The target is a DUF3408 domain-containing protein.

Target sequence: MITTKITIKPHLAEYIIGKYNACELGPIRFPDRDDLYHTVFSLTEKRPNNCPVDSGNLELVLPERREGKSPLTFNYLGYRSVKIIEKKIETRLWAELHDLIDENKHFYGIQYIESVAYFMRKYAIVSISEDALLKNYYRWREIVRQKKRRRSYQKREL

Starting minibinder sequence: GKADFSRLIRAYQTVKAAGDERLTHAFLLMAKEIMPDSFDDFIAAARAEGVEVDASEADRGNLEGFETLFDIFRLAERLLRRQRQQ

In silico complex, binder last:
Amino acid sequence: MITTKITIKPHLAEYIIGKYNACELGPIRFPDRDDLYHTVFSLTEKRPNNCPVDSGNLELVLPERREGKSPLTFNYLGYRSVKIIEKKIETRLWAELHDLIDENKHFYGIQYIESVAYFMRKYAIVSISEDALLKNYYRWREIVRQKKRRRSYQKREL
Amino acid sequence: GKADFSRLIRAYQTVKAAGDERLTHAFLLMAKEIMPDSFDDFIAAARAEGVEVDASEADRGNLEGFETLFDIFRLAERLLRRQRQQ
């Protein structure tokens, strides 16, 4: 088992750890069907000369496939690769949070802040505030509302 | 703002009507997990509308196989549809 450490935003690291390793601290192993597994595999490179020892807040088990890049040789994730991984994690967090807030409110009348607090407890997220997550949801909802308004005007003009 | 429990109470009644205690207990446990500070208010509101509910049943809940309240509700609806076909 070959691992590497990366540094991403703390709340994103907490989310992934809580989602994929709820019971124990340890390196994160993505399931083979997970897009993040394939993303990490595609982004690994040969380690450059004079590379510092890996450090960071998220330790990943490197994908091993019968065909392709061996993690014995291809075990480096550069700055741009880490940013790509971070962005995919972030997109996943927001999508799950927004869906949870919408579903709980729409079907059950559960308050937005209750769903945010639950999400944070579920994944042991502590490095970002409830208010920051709630503000992200309102911003996203405004984007969706503007898209609906634009479609309505387009239909009326046709 | 103040929680409106009408929808949650109706969803609970549907789950209870399916007659599967596993689903009823899981629904109560998940509601308690989502809104721990408001759970007792939900129970009180249900009782005020004449809905029979035992809050202690949440302690017997098991959330294995359920990610959301909707997962539990959908299974209860499926069971109810099957019962109506008999």

All structures and binding changes described here are computational predictions, and none has been checked by measurement.

## Variant 1: p.Glu67Asp

The binder replacement p.Glu67Asp leaves predicted binding about level with the starting design, which remains the reference, the best design so far. From a binder loop, Glu67 forms a salt bridge with the target's Lys122. Aspartate keeps the charge but is one methylene shorter, and only grazes target Tyr118 and Lys122. This salt bridge therefore seems to contribute little.

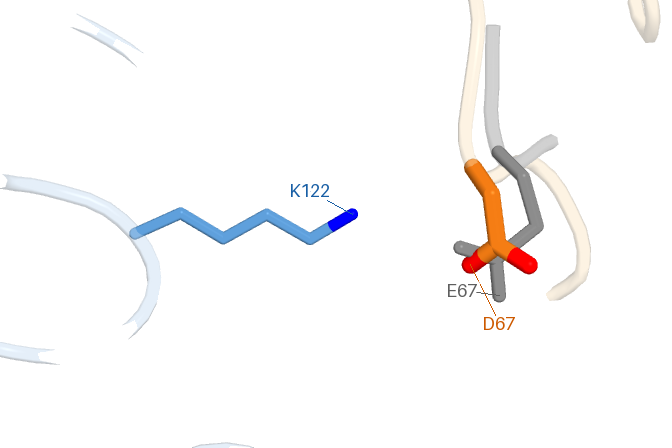
The p.Glu67Asp site near target Lys122, with the old side chain in gray, the new one in orange and the target in blue. These views use one predicted model apiece and draw its polar contacts as dashes; the discussion ignores those that don't recur across predictions.

## Variant 2: p.Leu69Thr

The replacement p.Leu69Thr is predicted to impair binding and is set aside. Leu69, in binder helix 5, rests against the target's Tyr108, and threonine still reaches that residue. A smaller, more polar side chain probably makes a poorer partner for the aromatic ring, even though the contact survives.

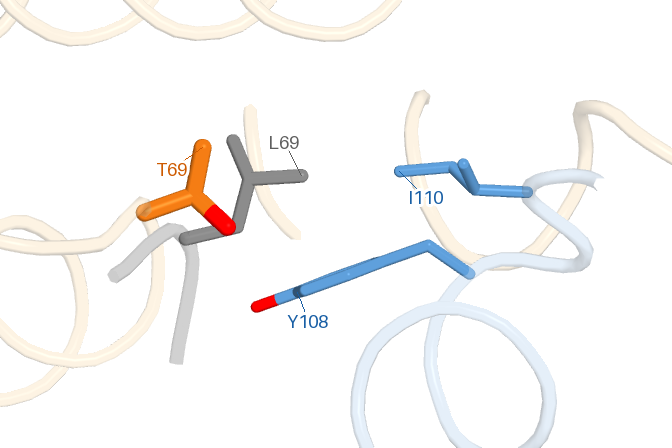
The p.Leu69Thr site with target Tyr108 and Ile110.

## Variant 3: p.Leu69Ile

With p.Leu69Ile, the design performs much like the reference in silico and does not displace it. Isoleucine stays against target Tyr108, although the backbone hydrogen bond from binder Phe70 to that tyrosine disappears. Isoleucine and threonine both branch at the beta carbon, so the comparison suggests that hydrophobic bulk matters more here than branching.

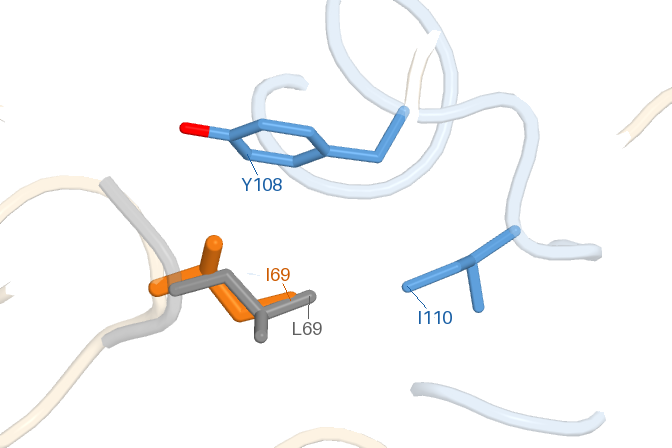
The p.Leu69Ile site with target Tyr108 and Ile110.

## Variant 4: p.Lys2Arg

Predicted binding is essentially unchanged by p.Lys2Arg, so lysine stays. Lys2, in the binder's N-terminal loop, only brushes the target's Gln111, and arginine finds no lasting partner. There appears to be little interaction here to lose.

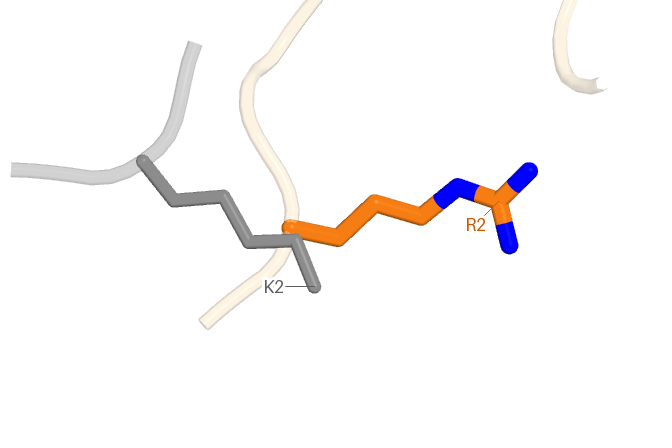
The p.Lys2Arg site, with the old binder overlaid on the new pose and no target residue near enough to draw.

## Variant 5: p.Asp4Leu

The p.Asp4Leu variant underperforms in silico and is dropped. The binder's loop residue Asp4 lies at the fringe of target Tyr108 and Gly109. Leucine is just as loosely engaged, adding only a glancing contact with target Gln111. These contacts do not explain the decline, though aspartate may suit the loop's shape or solvent exposure better.

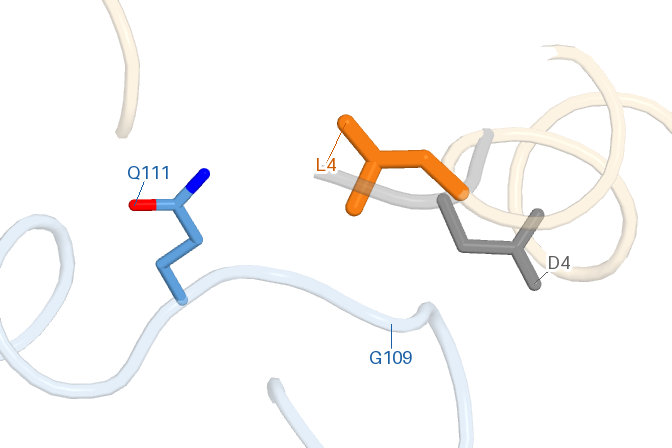
The p.Asp4Leu site with target Gly109 and Gln111.

## Variant 6: p.Ala3Lys + p.Arg7Tyr

Together, p.Ala3Lys + p.Arg7Tyr are predicted to impair binding, and neither is kept. In binder helix 1, Arg7 hydrogen-bonds to the backbone of target Lys105 and His106 while lying against Phe107 and Tyr108. Tyrosine retains only the Tyr108 contact. In the binder's loop, Lys3 leans on target Gln111, which alanine scarcely reaches, and adds a salt bridge to target Glu114. The loss at position 7 plausibly outweighs the gain at position 3, but the two are not tested separately.

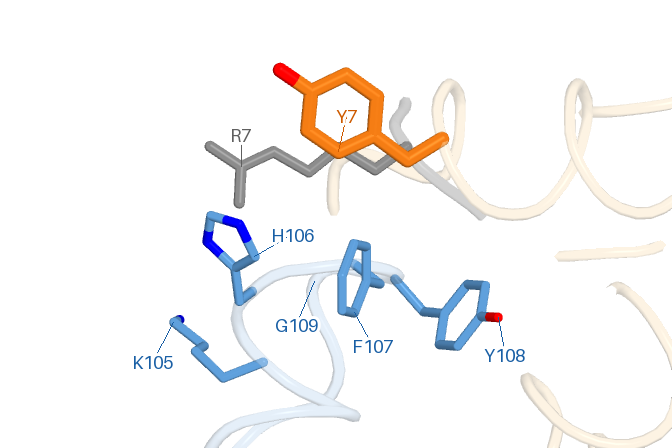
The p.Arg7Tyr site with the target stretch from Lys105 to Gly109.

## Variant 7: p.Arg7Trp + p.Glu33Met + p.Pro36Tyr

The combination p.Arg7Trp + p.Glu33Met + p.Pro36Tyr underperforms severely in silico and is discarded. In the reference, binder Arg7 engages the target backbone, Glu33 in binder helix 2 contacts target Tyr118 and Arg121, and the binder's loop residue Pro36 also meets Arg121. The variant cannot be placed reliably on the target, so its contacts are unknown. Large aromatic groups may disturb both patches at once, but no single replacement can be blamed.

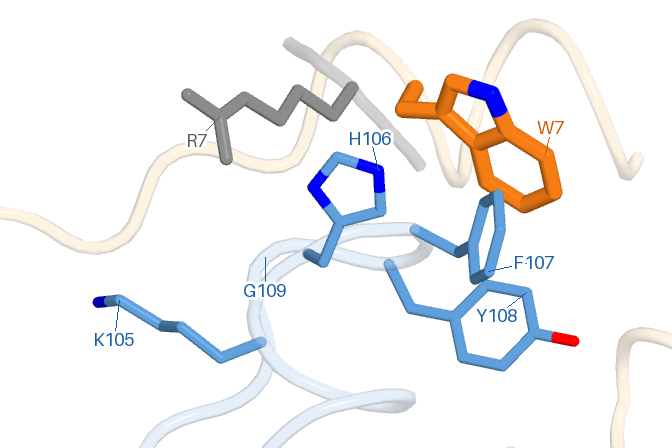
The p.Arg7Trp site with target Lys105, His106, Phe107, Tyr108 and Gly109.

## Variant 8: p.Lys2Ile

The replacement p.Lys2Ile is about neutral in silico and is not adopted. Isoleucine gives up lysine's faint contact with target Gln111 and makes no stable one of its own. With both arginine and isoleucine tolerated, binder position 2 seems to lie outside the working interface.

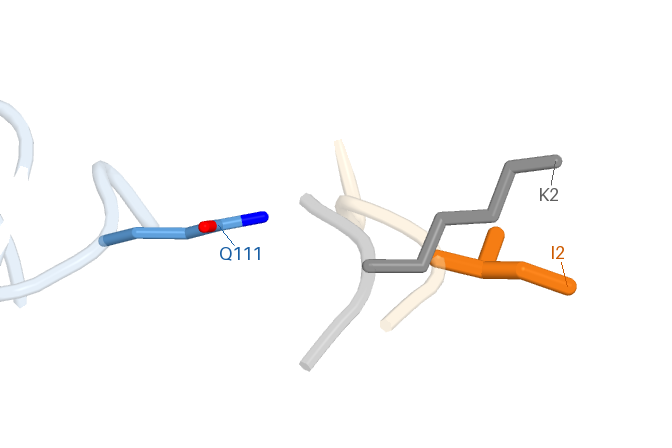
The p.Lys2Ile site with target Gln111.

## Variant 9: p.Ile34Glu

On its own, p.Ile34Glu is predicted to impair binding greatly, and the reference stands. Ile34, in binder helix 2, nestles against the target's Ile110 and Tyr118. With glutamate there, no dependable bound arrangement emerges. The likely reason is the cost of stripping water from a carboxylate to press it onto a largely nonpolar surface.

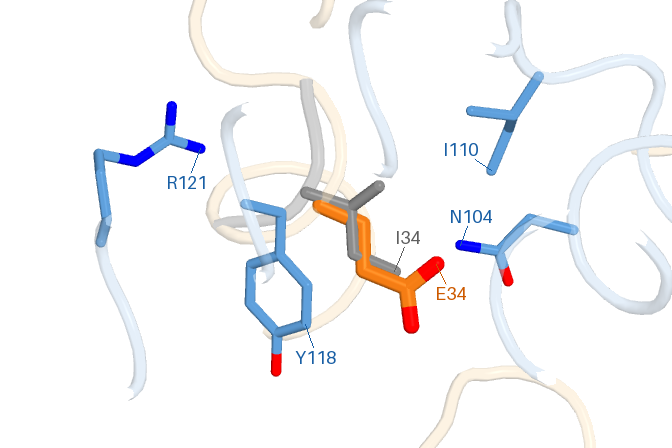
The p.Ile34Glu variant overlaid on the earlier design's pose, with target Asn104, Ile110, Tyr118 and Arg121.

## Variant 10: p.Arg7Lys + p.Glu33Gln

The pair p.Arg7Lys + p.Glu33Gln outperforms the reference in silico, and both replacements are carried forward. Binder Lys7 keeps the hydrogen bond to the backbone of target His106 and the contacts with Phe107 and Tyr108, but loses the bond to Lys105. These target residues end a helix, where exposed carbonyls generally welcome a positive charge.

Binder Gln33 behaves like glutamate, lying against target Tyr118 and hydrogen-bonding through its backbone to target Arg121. No new contact accounts for the gain, and neither replacement can be credited alone.

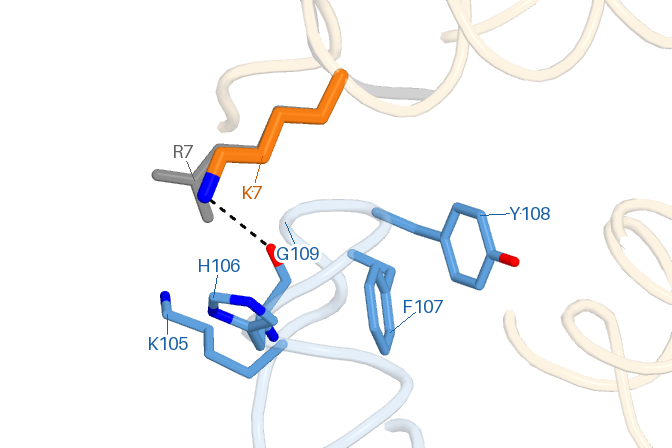
The p.Arg7Lys site with the target stretch from Lys105 to Gly109.

## Variant 11: p.Ile34Phe + p.Glu67Val + p.Phe70Arg

Relative to the new reference, p.Ile34Phe + p.Glu67Val + p.Phe70Arg is predicted to impair binding and is not retained. Binder Phe34 keeps target Ile110 and Tyr118 as partners and also reaches Leu100 and Asn104, while binder Met35 gains contact with Ile110. Arg70, in binder helix 5, preserves the backbone hydrogen bond to target Tyr108 and forms a salt bridge with target Glu103. Binder Val67 loses the bridge to target Lys122.

Added contacts evidently need not make a better design. Since the Lys122 bridge seems dispensable in variant 1, crowding at position 34 or loss of the ring at position 70 may be responsible, though the effects cannot be separated.

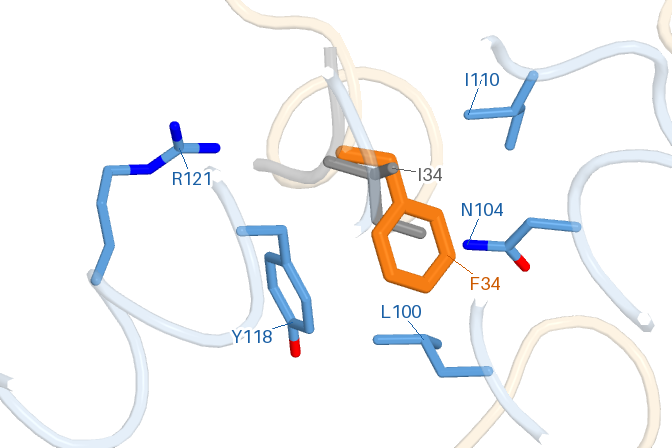
The p.Ile34Phe site with target Leu100, Asn104, Ile110, Tyr118 and Arg121.

## Variant 12: p.Leu8Asp

The p.Leu8Asp variant underperforms by a wide margin in silico, so leucine stays. Leu8, in binder helix 1, is among the nonpolar side chains surrounding target Tyr108. The aspartate variant yields no trustworthy model of the complex. As at position 34, a charge probably cannot substitute for a hydrophobic contact, and aspartate may also destabilize the helix.

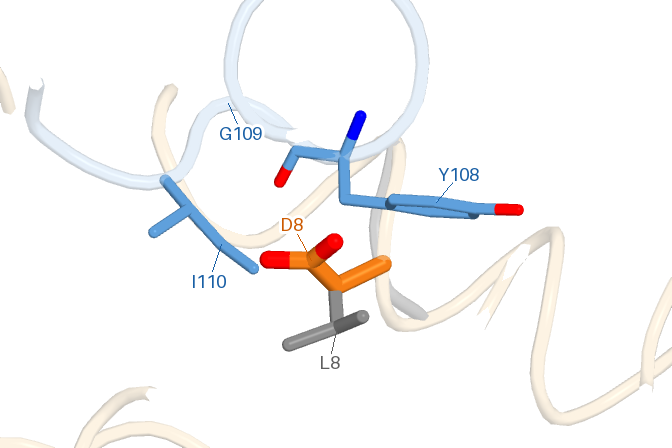
The p.Leu8Asp variant overlaid on the earlier design's pose, with target Tyr108, Gly109 and Ile110.

## Variant 13: p.Ala3Arg

The single replacement p.Ala3Arg is predicted to improve binding and enters the reference. Where alanine hardly reaches target Gln111, arginine extends from the binder's loop to lie along it, hydrogen-bonds to the backbone of target Gly109 and forms a salt bridge with target Glu114. Its length and charged, hydrogen-donating tip probably explain the gain. Lysine makes similar Gln111 and Glu114 contacts in variant 6, which strengthens the suspicion that p.Arg7Tyr causes that decline.

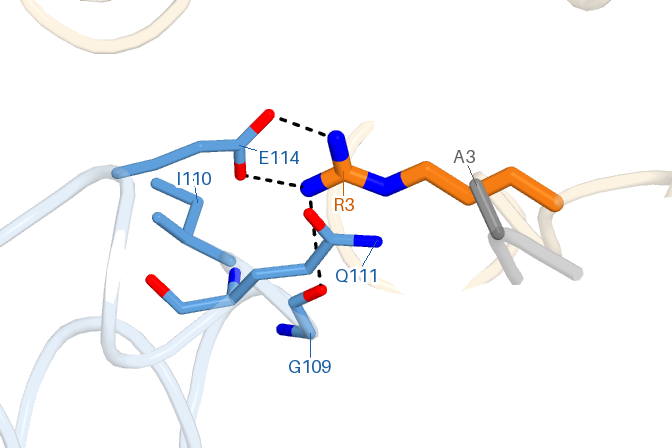
The p.Ala3Arg site with target Gly109, Ile110, Gln111 and Glu114.

## Variant 14: p.Arg10Glu

Reversing a charge with p.Arg10Glu makes no appreciable difference to predicted binding, and the reference is unchanged. Position 10 shares binder helix 1 with Lys7 and Leu8, yet neither arginine nor glutamate there engages the target consistently. The side chain presumably points away from the interface.

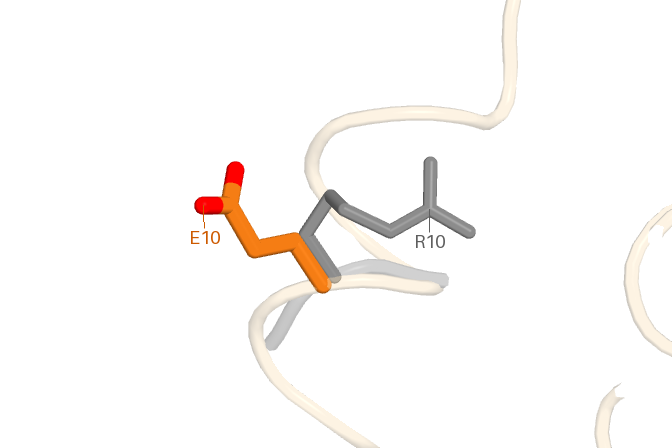
The p.Arg10Glu site, with no target residue close enough to show.

## Variant 15: p.Gln33Glu + p.Phe73His + p.Leu75Ala

The set p.Gln33Glu + p.Phe73His + p.Leu75Ala outperforms in silico and becomes the reference. In binder helix 5, Phe73 only skims target Tyr108, whereas histidine hydrogen-bonds to it and sits against both Tyr108 and target Leu158. The restored binder Glu33 keeps the same contacts with target Tyr118 and Arg121, and binder position 75 has no persistent target partner before or after.

Elsewhere, binder Met35 gains contact with target Ile110, and binder Phe70 meets target Arg156 and Glu157 while losing its backbone hydrogen bond to Tyr108. The compact, polar ring of His73 is a plausible source of the gain, but this variant does not isolate it.

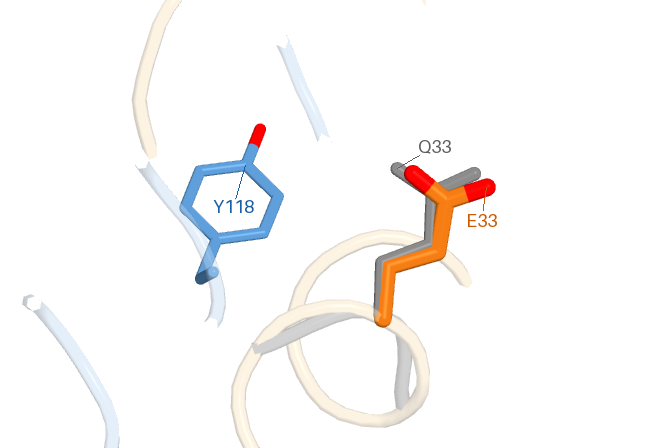
The p.Gln33Glu site with target Tyr118.

## Variant 16: p.Arg3His + p.Glu33Val + p.His73Phe

Combining p.Arg3His + p.Glu33Val + p.His73Phe is predicted to impair binding sharply, and none is kept. Binder His3 still touches target Gln111, but loses the bond to Gly109 and offers Glu114 a hydrogen bond in place of a salt bridge. Binder Phe73 gives up the hydrogen bond to target Tyr108 and the contact with Leu158. Binder Val33 preserves glutamate's contacts, although valine is generally less comfortable in a helix.

The contacts that binder Met35 and Phe70 gain in variant 15 also vanish, while backbone hydrogen bonds form from binder Ile34 to target Arg121 and from Phe70 to target Tyr108. Losses at positions 3 and 73 may add up, and valine could contribute too.

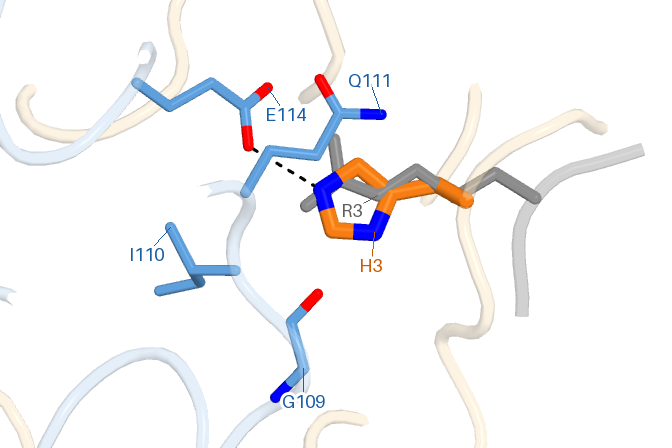
The p.Arg3His site with target Gly109, Ile110, Gln111 and Glu114.

## Variant 17: p.Val53Ile

The p.Val53Ile variant roughly matches the reference in silico and is not carried forward. Neither side chain in this binder loop makes sustained contact with the target. A hydrogen bond from binder Arg81 to the backbone of target Leu158 disappears, apparently at little cost.

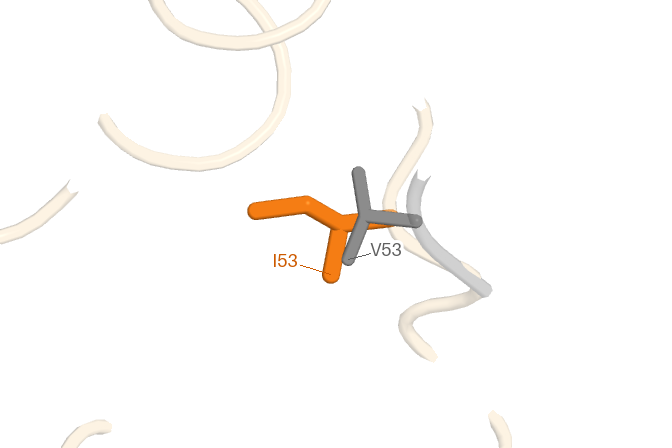
The p.Val53Ile site, with no target residue within drawing distance.

## The resulting design

The best design overall is variant 15, which is predicted to bind far better than the starting sequence and has a confidently modelled interface. It differs from the start by p.Ala3Arg + p.Arg7Lys + p.Phe73His + p.Leu75Ala.

Final sequence: GKRDFSKLIRAYQTVKAAGDERLTHAFLLMAKEIMPDSFDDFIAAARAEGVEVDASEADRGNLEGFETLFDIHRAAERLLRRQRQQ

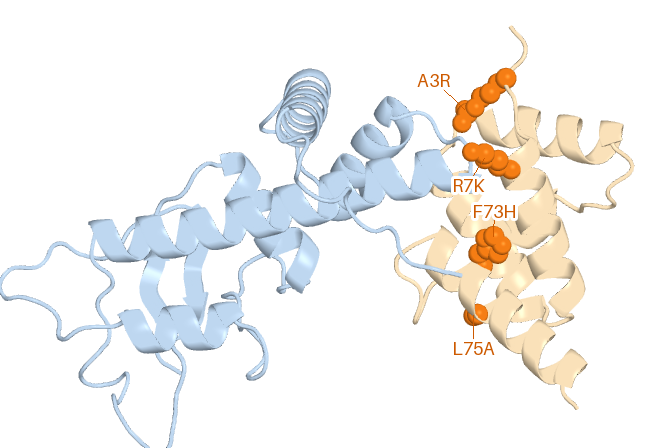
The whole final complex, with the target in pale blue, the binder in pale orange and the side chains that differ from the start as orange spheres.

The predictions favor a binder that surrounds target Tyr108 with nonpolar side chains, here Leu8, Ala11 and leucine or isoleucine at position 69, and covers target Ile110 and Tyr118 with a hydrophobic residue such as Ile34. Binder Phe70 extends this surface across target Glu103, Phe107 and the C-terminal residues Arg156 to Leu158.

Around that core, they favor polar groups that reach specific partners. Arginine at binder position 3, spanning target Gly109, Gln111 and Glu114, has the clearest support. Lysine at binder position 7, facing the backbone of target His106, and histidine at position 73, bonding to target Tyr108, are favored only as parts of combinations. Binder positions 2, 10 and 53 tolerate the replacements tried, and position 67 accepts a shorter acid.

Above all, the predictions advise against acidic residues at binder positions 8 and 34, followed by threonine at 69 and leucine at 4. With less certainty, because other replacements accompany them, they also disfavor large aromatics at position 7, arginine in place of Phe70, and giving up Arg3 and His73 together.